# Fitting a nanobody to a Gemmata DUF2171 protein

The chemical problem at this site is to cover exposed hydrocarbon while also satisfying the charges and backbone groups around it. The target, a DUF2171 domain-containing protein from Gemmata, presents leucine and valine side chains around a short helix, alongside an N-terminal stretch carrying methionine, lysine, serine and aspartate.

Target, possibly one domain of the full protein: MKGTNNSDIREHMDVFGSCGNQLGTVDHVEGNEIKLTRSGAKANGQHHWIPLGWVESVDNAVRLNKDCGQAVKEWRSESVTTGGAR

Starting nanobody: QVQLVESGGGSVQAGGSLRLSCAASGNTNLIKIVGWFRQAPGKEREGVAALIVRDDSTYYADSVKGRFTVSLDNAKNTVYLQMNSLKPEDTALYYCAATIVVTRSGVLLPKNYAYWGQGTQVTVSA

Folding the sequences together gives this model.
Amino acid sequence: MKGTNNSDIREHMDVFGSCGNQLGTVDHVEGNEIKLTRSGAKANGQHHWIPLGWVESVDNAVRLNKDCGQAVKEWRSESVTTGGAR
Amino acid sequence: QVQLVESGGGSVQAGGSLRLSCAASGNTNLIKIVGWFRQAPGKEREGVAALIVRDDSTYYADSVKGRFTVSLDNAKNTVYLQMNSLKPEDTALYYCAATIVVTRSGVLLPKNYAYWGQGTQVTVSA
């Protein structure tokens, strides 16, 4: 546990599913979730939230032990009525 | 992924002691905080103690201060909860939990923890 170096989750880090494809980019951490930016190819212009429990490793990116297709099915999505949020 | 396994639960008379262990495995370099929580039947899960891995800072619920001590054995990837002067009201299912983000607010709130063990029962007889 101690002596591990920089495994902090930071704004702008890429987030990859277990398939190796990018699911999104970190906006910031909220509680036990990672908020993803609205700009990702799979985001449909919305923020999404993924559980911290999906995280497998952190280096220069956040790497999940979650299937890419399942991640998109299970992630929490921003409400469509709030389209003004960045 | 992080896996947590609690052990050391059991039955003891009031005034006795128990030591719980939380063994961590998997990608343990992610762990920033380890917390101990408990849940008695019909009650909400509550924070008992927490340890911040980076600097060994510890936090305790008021109800256990002076009686419980949380500690880390980094070589074994194991966090302990030493419970002394046990009371019947300490009876509960005890959980170990971990989060991979650093915070110093809400360290005893269950909602801030991403990984959980299955729990170990502690029963304190009058």
């Amino acid at each position: 546990m101690k002596g591990t170096n920089n495994s902090d989750i930071r704004e702008h880090m890429d987030v990859f599913g277990s398939c190796g494809n990018q699911l999104g980019t970190v906006d910031h951490v909220e509680g036990n979730e990672i908020k993803l930016t609205r700009s990702g190819a799979k985001a449909n212009g919305q923020h999404h939230w993924i559980p911290l429990g999906w995280v497998e490793s952190v280096d220069n990116a956040v790497r999940l032990n979650k299937d890419c297709g399942q991640a998109v099915k299970e992630w929490r999505s921003e409400s469509v009525t709030t389209g003004g949020a960045r | 992924q992080v896996q947590l396994v609690e052990s050391g639960g059991g039955s003891v008379q009031a005034g006795g002691s128990l030591r719980l262990s939380c063994a961590a495995s998997g990608n343990t370099n992610l762990i920033k905080i380890v917390g101990w929580f408990r849940q008695a039947p019909g009650k909400e899960r509550e924070g008992v103690a927490a340890l911040i891995v980076r600097d060994d800072s510890t936090y305790y619920a008021d109800s256990v201060k002076g009686r419980f001590t949380v500690s880390l054995d980094n070589a074994k990837n194991t966090v302990y909860l030493q419970m002394n002067s046990l009371k019947p009201e300490d009876t509960a299912l005890y959980y170990c939990a971990a989060t991979i983000v650093v915070t110093r607010s809400g360290v005893l709130l269950p909602k801030n923890y991403a990984y959980w063990g299955q729990g170990t029962q502690v029963t304190v007889s009058a």

All structures and binding effects here are computed rather than measured. Numbering runs sequentially along each chain, not by an antibody scheme. Mutations are always in the nanobody, and each mutant is made from and compared with the baseline, the best design so far.

In the starting model, CDR3 uses I100, V101, A114 and Y115 to cover the area around target L52. In CDR1, L30 lies against target S57 and V58, while K32 pairs with target D8. CDR2 and nearby framework residues hold target M1 and K2.

## CDR3 and the target's short helix

N112Y/Y115F: probably a better binder, according to the model. N112 only grazes target G31 and N32, whereas the tyrosine settles against G31. At 115, phenylalanine keeps the contact with target G53 but gives up the tyrosine's hydrogen bonds to the backbone of target L52 and V55. Glycine leaves its backbone accessible to a flat ring, which may explain the gain, although neither mutation is tested alone. Both enter the baseline.

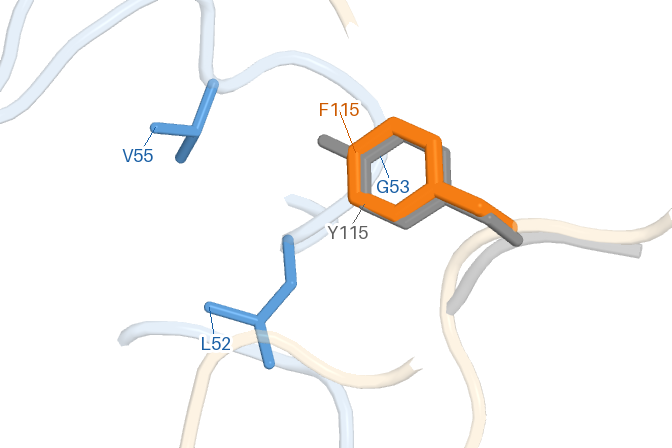
Y115F is shown beside target L52, G53 and V55, with the old side chain gray, the new one orange and the target's residues blue. These views use one predicted model apiece and draw its polar contacts as dashes; some don't hold up in repeat predictions, and the text doesn't count them.

I31L/V101R/F115L is predicted to strongly disfavor complex formation. In the baseline, I31 touches target M1, V101 sits against target V29 and L52, and F115 covers target G53. The mutant cannot be placed reliably, so its contacts are unknown. A long, charged arginine in a hydrophobic patch is a plausible culprit, but either leucine could contribute. The baseline stands.

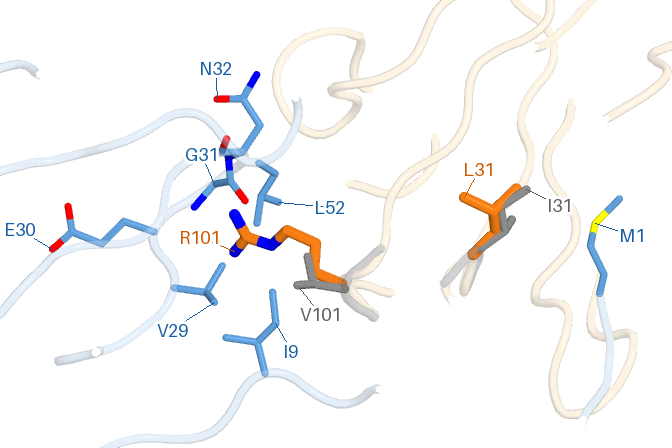
V101R and I31L are laid onto the earlier design's pose, near target M1, I9, V29 and L52.

Note on A114P: predicted binding goes up. Alanine and proline both rest against target L52, so the partner is unchanged. Proline offers more hydrocarbon and restricts the backbone, and it may fit the leucine more closely or steady the loop in a useful shape. This single mutation earns the credit itself and joins N112Y/Y115F in the baseline.

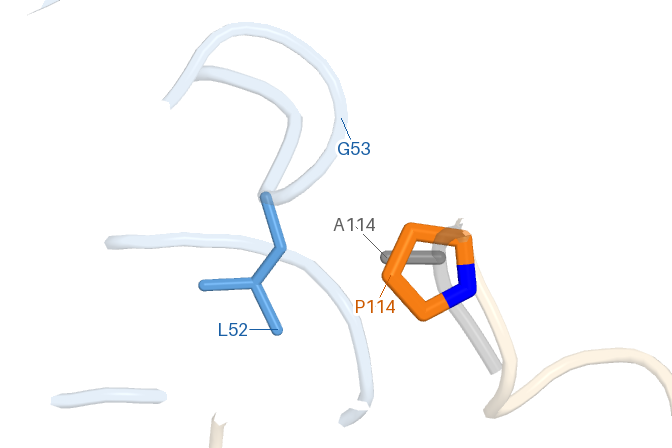
A114P is shown with target L52 and G53.

## CDR1 and the body of CDR3

What happens to predicted binding with L30S/T99A/Y113F is that it falls sharply. L30 normally lies along target S57 and V58, while T99 and Y113 only brush target L52 and N32, respectively. No dependable arrangement emerges for the mutant. Replacing leucine with a small, polar serine disturbs the most substantial of these contacts and may account for the loss, though the other two residues could help shape CDR3.

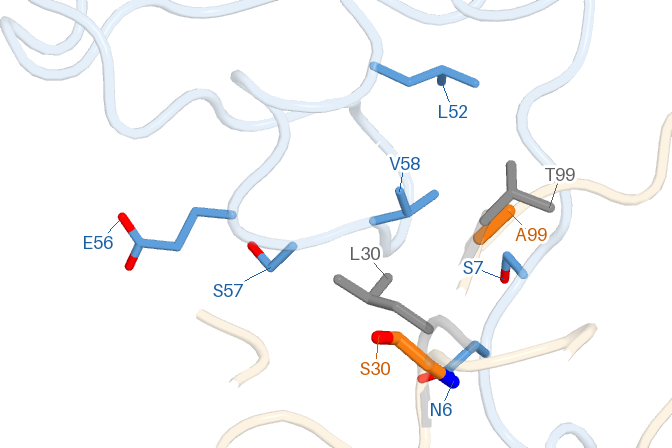
L30S and T99A appear with target residues including L52, S57 and V58.

I33V/V102I: probably a neutral change, going by the prediction. Neither position keeps a steady contact with the target before or after. Removing a carbon from one side chain and adding one to the other seems to matter little here, and the pair is not carried forward.

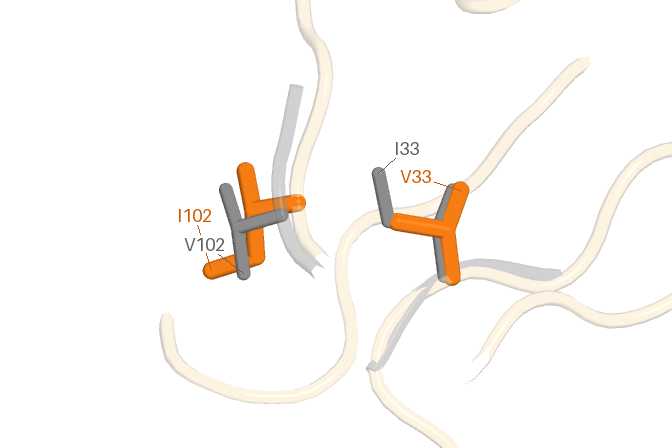
I33V and V102I are shown with no target residue close enough to draw.

D56W/I100Q/K111T likely disfavors complex formation, by a wide computed margin. In the baseline, D56 forms a salt bridge with target K2, I100 nestles among target I9, L52 and V55, and K111 has a backbone hydrogen bond to target N32. The mutant's placement is uncertain. Tryptophan removes a complementary charge and glutamine brings an amide to a greasy patch, so there are at least two plausible causes.

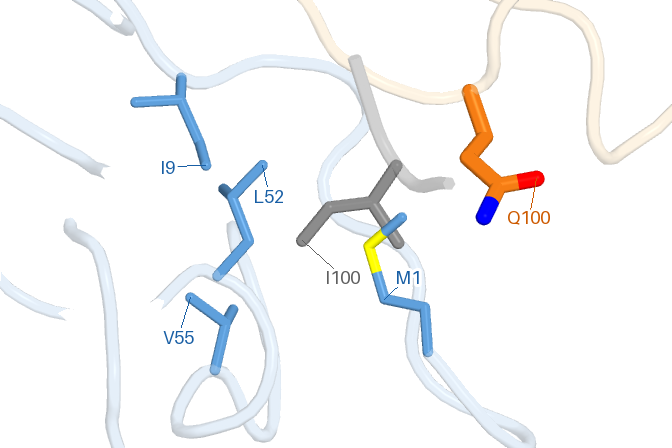
I100Q is shown among target M1, I9, L52 and V55.

Note on I33V alone: modelled binding stays put, and so does the baseline. Neither isoleucine nor valine has a lasting target contact here. Taken with I33V/V102I, this suggests that V102I is also close to neutral.

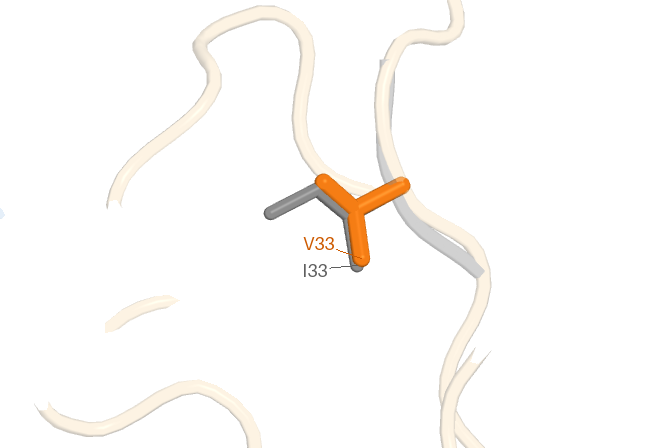
I33V is shown with no target residue within drawing distance.

## The CDR3 contacts around target L52, G53 and G31

With I100M/F115L, what happens to predicted binding is a steep drop. Where I100 reaches target I9, L52 and V55, methionine retains only L52. Leucine at 115 loses the steady contact that phenylalanine makes with target G53. Both replacements are hydrophobic, so shape appears to matter: a flexible chain may substitute poorly for branched isoleucine, and leucine poorly for a flat ring.

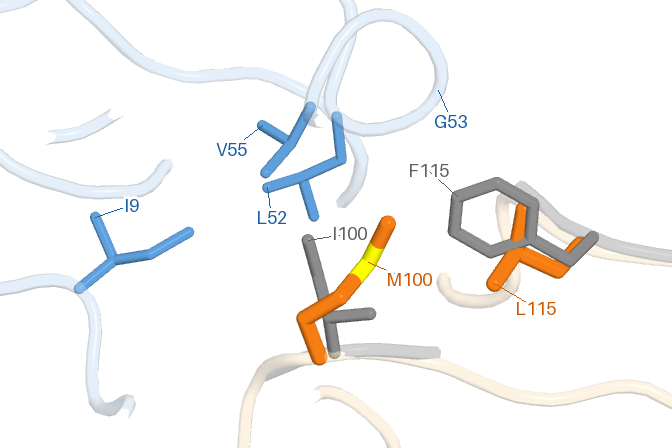
I100M and F115L appear beside target I9, L52, G53 and V55.

Y112F/F115L: probably a worse binder, by the model's estimate. Phenylalanine at 112 still lies against target G31, so that contact does not require the hydroxyl. L115 again fails to hold target G53, making it the likelier cause. The decline is smaller than with I100M/F115L, which hints that methionine carries its own cost, although F115L is never tested alone.

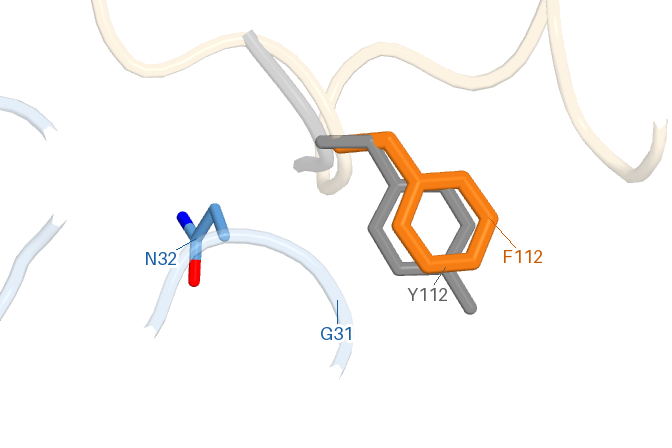
Y112F is shown next to target G31 and N32.

## The strand beside CDR1 and the end of CDR3

T28M/L30K/T99G is expected to weigh heavily against complex formation. T28 and T99 make only glancing contact with target M1 and L52, respectively, while L30 leans on the target strand at S57 and V58. The model finds no convincing fit for the mutant. Lysine may be a poor neighbor for that valine, and glycine may loosen CDR3.

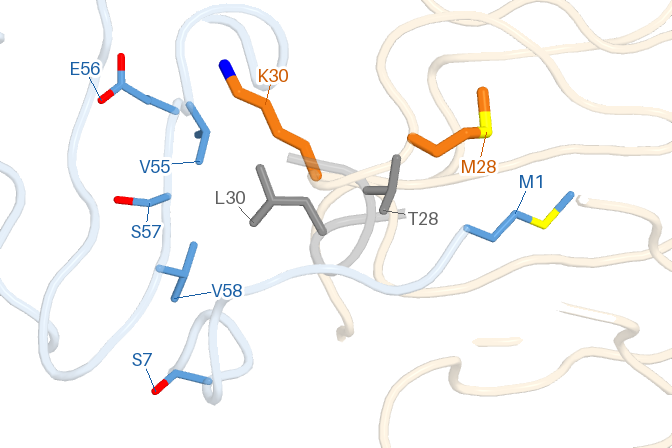
L30K and T28M are shown with target residues including M1, S57 and V58.

Note on L30K/Y113W: predicted binding goes far down. The leucine that meets target S57 and V58 is again replaced, and a larger ring takes over from a tyrosine that just skims target N32. The new contacts cannot be read with confidence. Every mutant with serine or lysine at 30 fares badly, which points to a need for hydrocarbon there, though each carries other mutations.

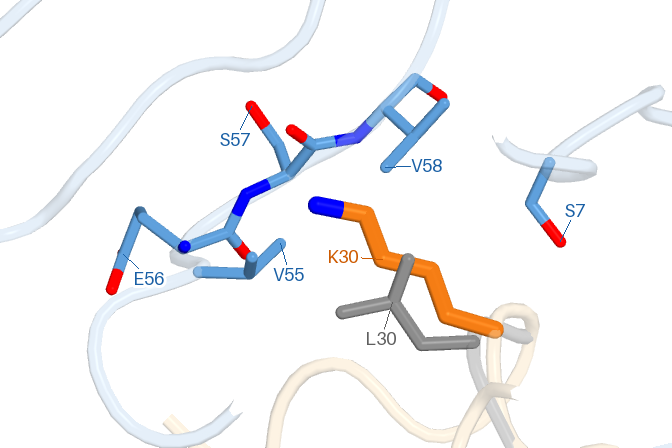
L30K is laid onto the earlier design's pose beside target S7, V55, E56, S57 and V58.

What happens with T28V/Y112T/F115Y is that computed binding drops a long way. Valine makes fuller contact with target M1 than T28 does, and Y115 regains a hydrogen bond to the backbone of target L52 while still covering G53. Threonine at 112, however, loses target G31 and only grazes N32. The missing ring is the most apparent cost, consistent with the earlier gain from N112Y/Y115F. The added contacts do not rescue the mutant.

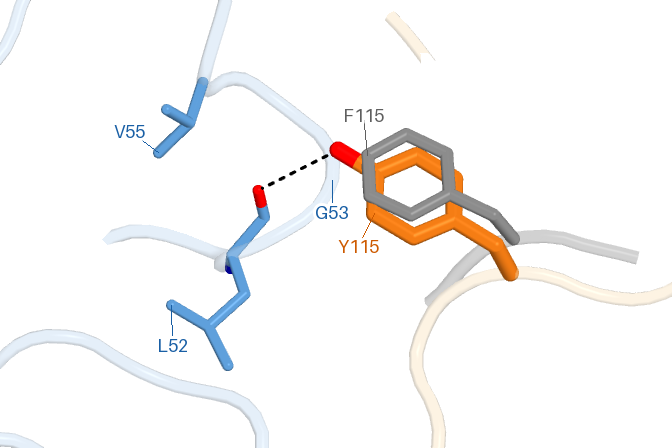
F115Y appears with target L52, G53 and V55.

## The middle and base of CDR3, and the polar rim

V102I/T103I/S105D: probably a better binder in the model's view. None of these positions touches the target steadily, before or after, so the contacts do not explain the gain. The earlier near-neutral showing of V102I points toward T103I, S105D or the combination. All three enter the baseline.

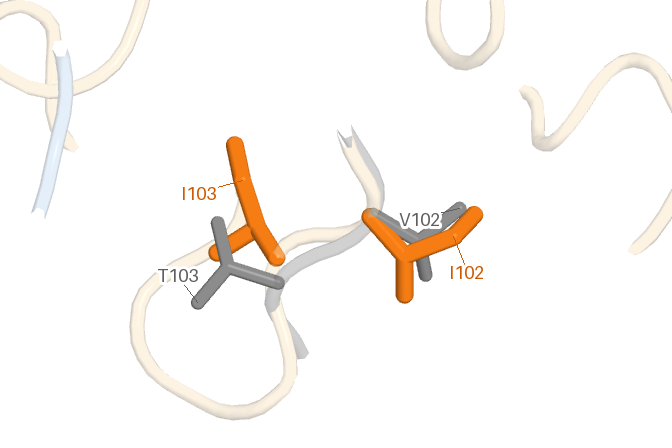
V102I and T103I are shown with no target residue near enough to include.

R54T/T99L/P114V likely disfavors complex formation, and the predicted loss is large. Position 54 remains at the fringe of target K2, leucine at 99 loses the threonine's light touch on target L52, and valine at 114 still meets L52. Elsewhere, nanobody V53 loses its contact with target K2. Altered loop shape could explain this, but no single mutation can be blamed.

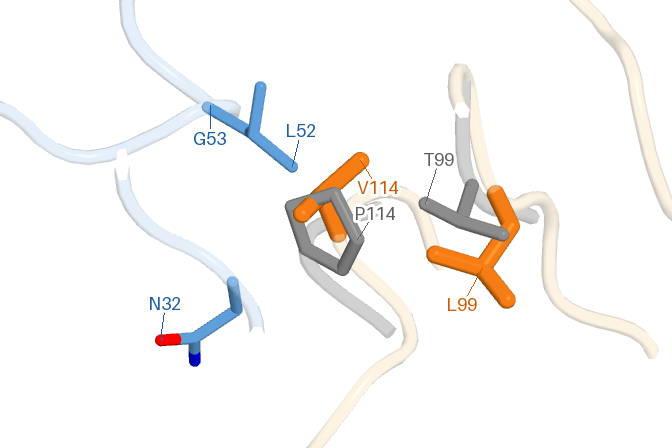
P114V and T99L are shown near target N32, L52 and G53.

Note on T99D/P114Q: expected binding goes down steeply. P114 rests on target L52 and T99 lies at its edge, but the mutant has no trustworthy bound arrangement. A carboxylate and an amide are costly to strip of water beside a leucine, and losing proline may also relax the loop.

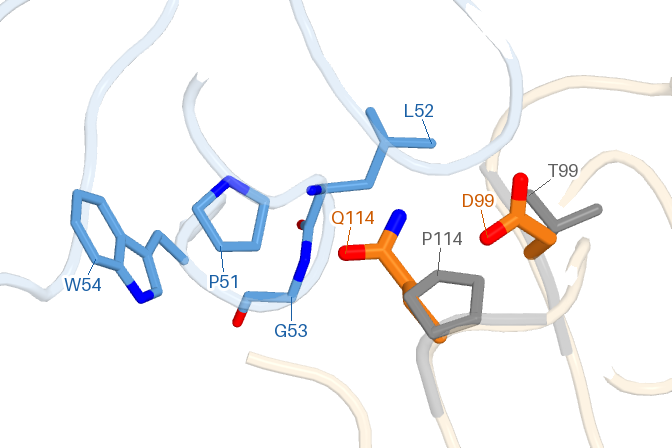
P114Q and T99D are laid onto the earlier design's pose by target P51, L52, G53 and W54.

What N27H/K32N/P114L does to predicted binding is send it far down. In the baseline, N27 hydrogen-bonds to the backbone of target E56, K32 hydrogen-bonds to target S7 and forms a salt bridge with D8, and P114 meets target L52. How the mutant would sit is unresolved. Asparagine lacks lysine's charge and reach, a plausible cost, but histidine and the loss of proline may also contribute. The baseline is unchanged.

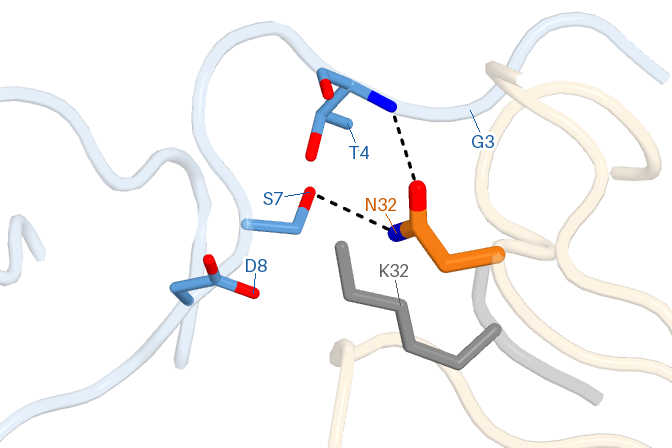
K32N is shown with target G3, T4, S7 and D8.

## The whole interface

The best design carries V102I/T103I/S105D/N112Y/A114P/Y115F. It is predicted to bind far better than the starting nanobody, and its interface is modelled with confidence.

Final sequence: QVQLVESGGGSVQAGGSLRLSCAASGNTNLIKIVGWFRQAPGKEREGVAALIVRDDSTYYADSVKGRFTVSLDNAKNTVYLQMNSLKPEDTALYYCAATIVIIRDGVLLPKYYPFWGQGTQVTVSA

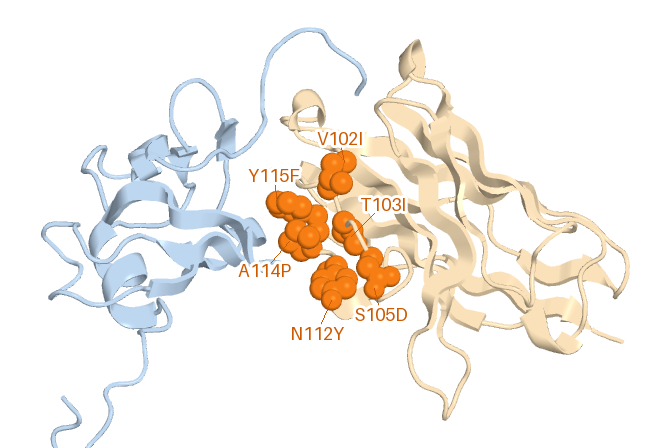
The final complex is shown with the target pale blue, the nanobody pale orange and the side chains that differ from the start as orange spheres.

The predictions favor a closely fitted hydrophobic center around target L52, with branched side chains at nanobody positions 100 and 101 and proline at 114, the only gain isolated by a single mutation. They also favor aromatic rings over the target's glycines, with Y112 on target G31 and F115 on target G53, and leucine at 30 against target S57 and V58.

Around that center, the best model keeps K32 paired with target D8, D56 paired with target K2, and N27, N74 and N77 hydrogen-bonded to target backbone. Nonpolar I31, V53 and L72 cover target M1. None of these is tested individually. Away from the contacts, position 33 tolerates valine, and V102I/T103I/S105D helps as a set.

What the predictions argue against, on the evidence of combined mutations, is polar or charged replacements at 30, 100, 101 and 114, nonaromatic residues at 112 and 115, and removal of either salt bridge. T99 is also best left alone, since every mutant that changes it fares much worse despite its slight contact.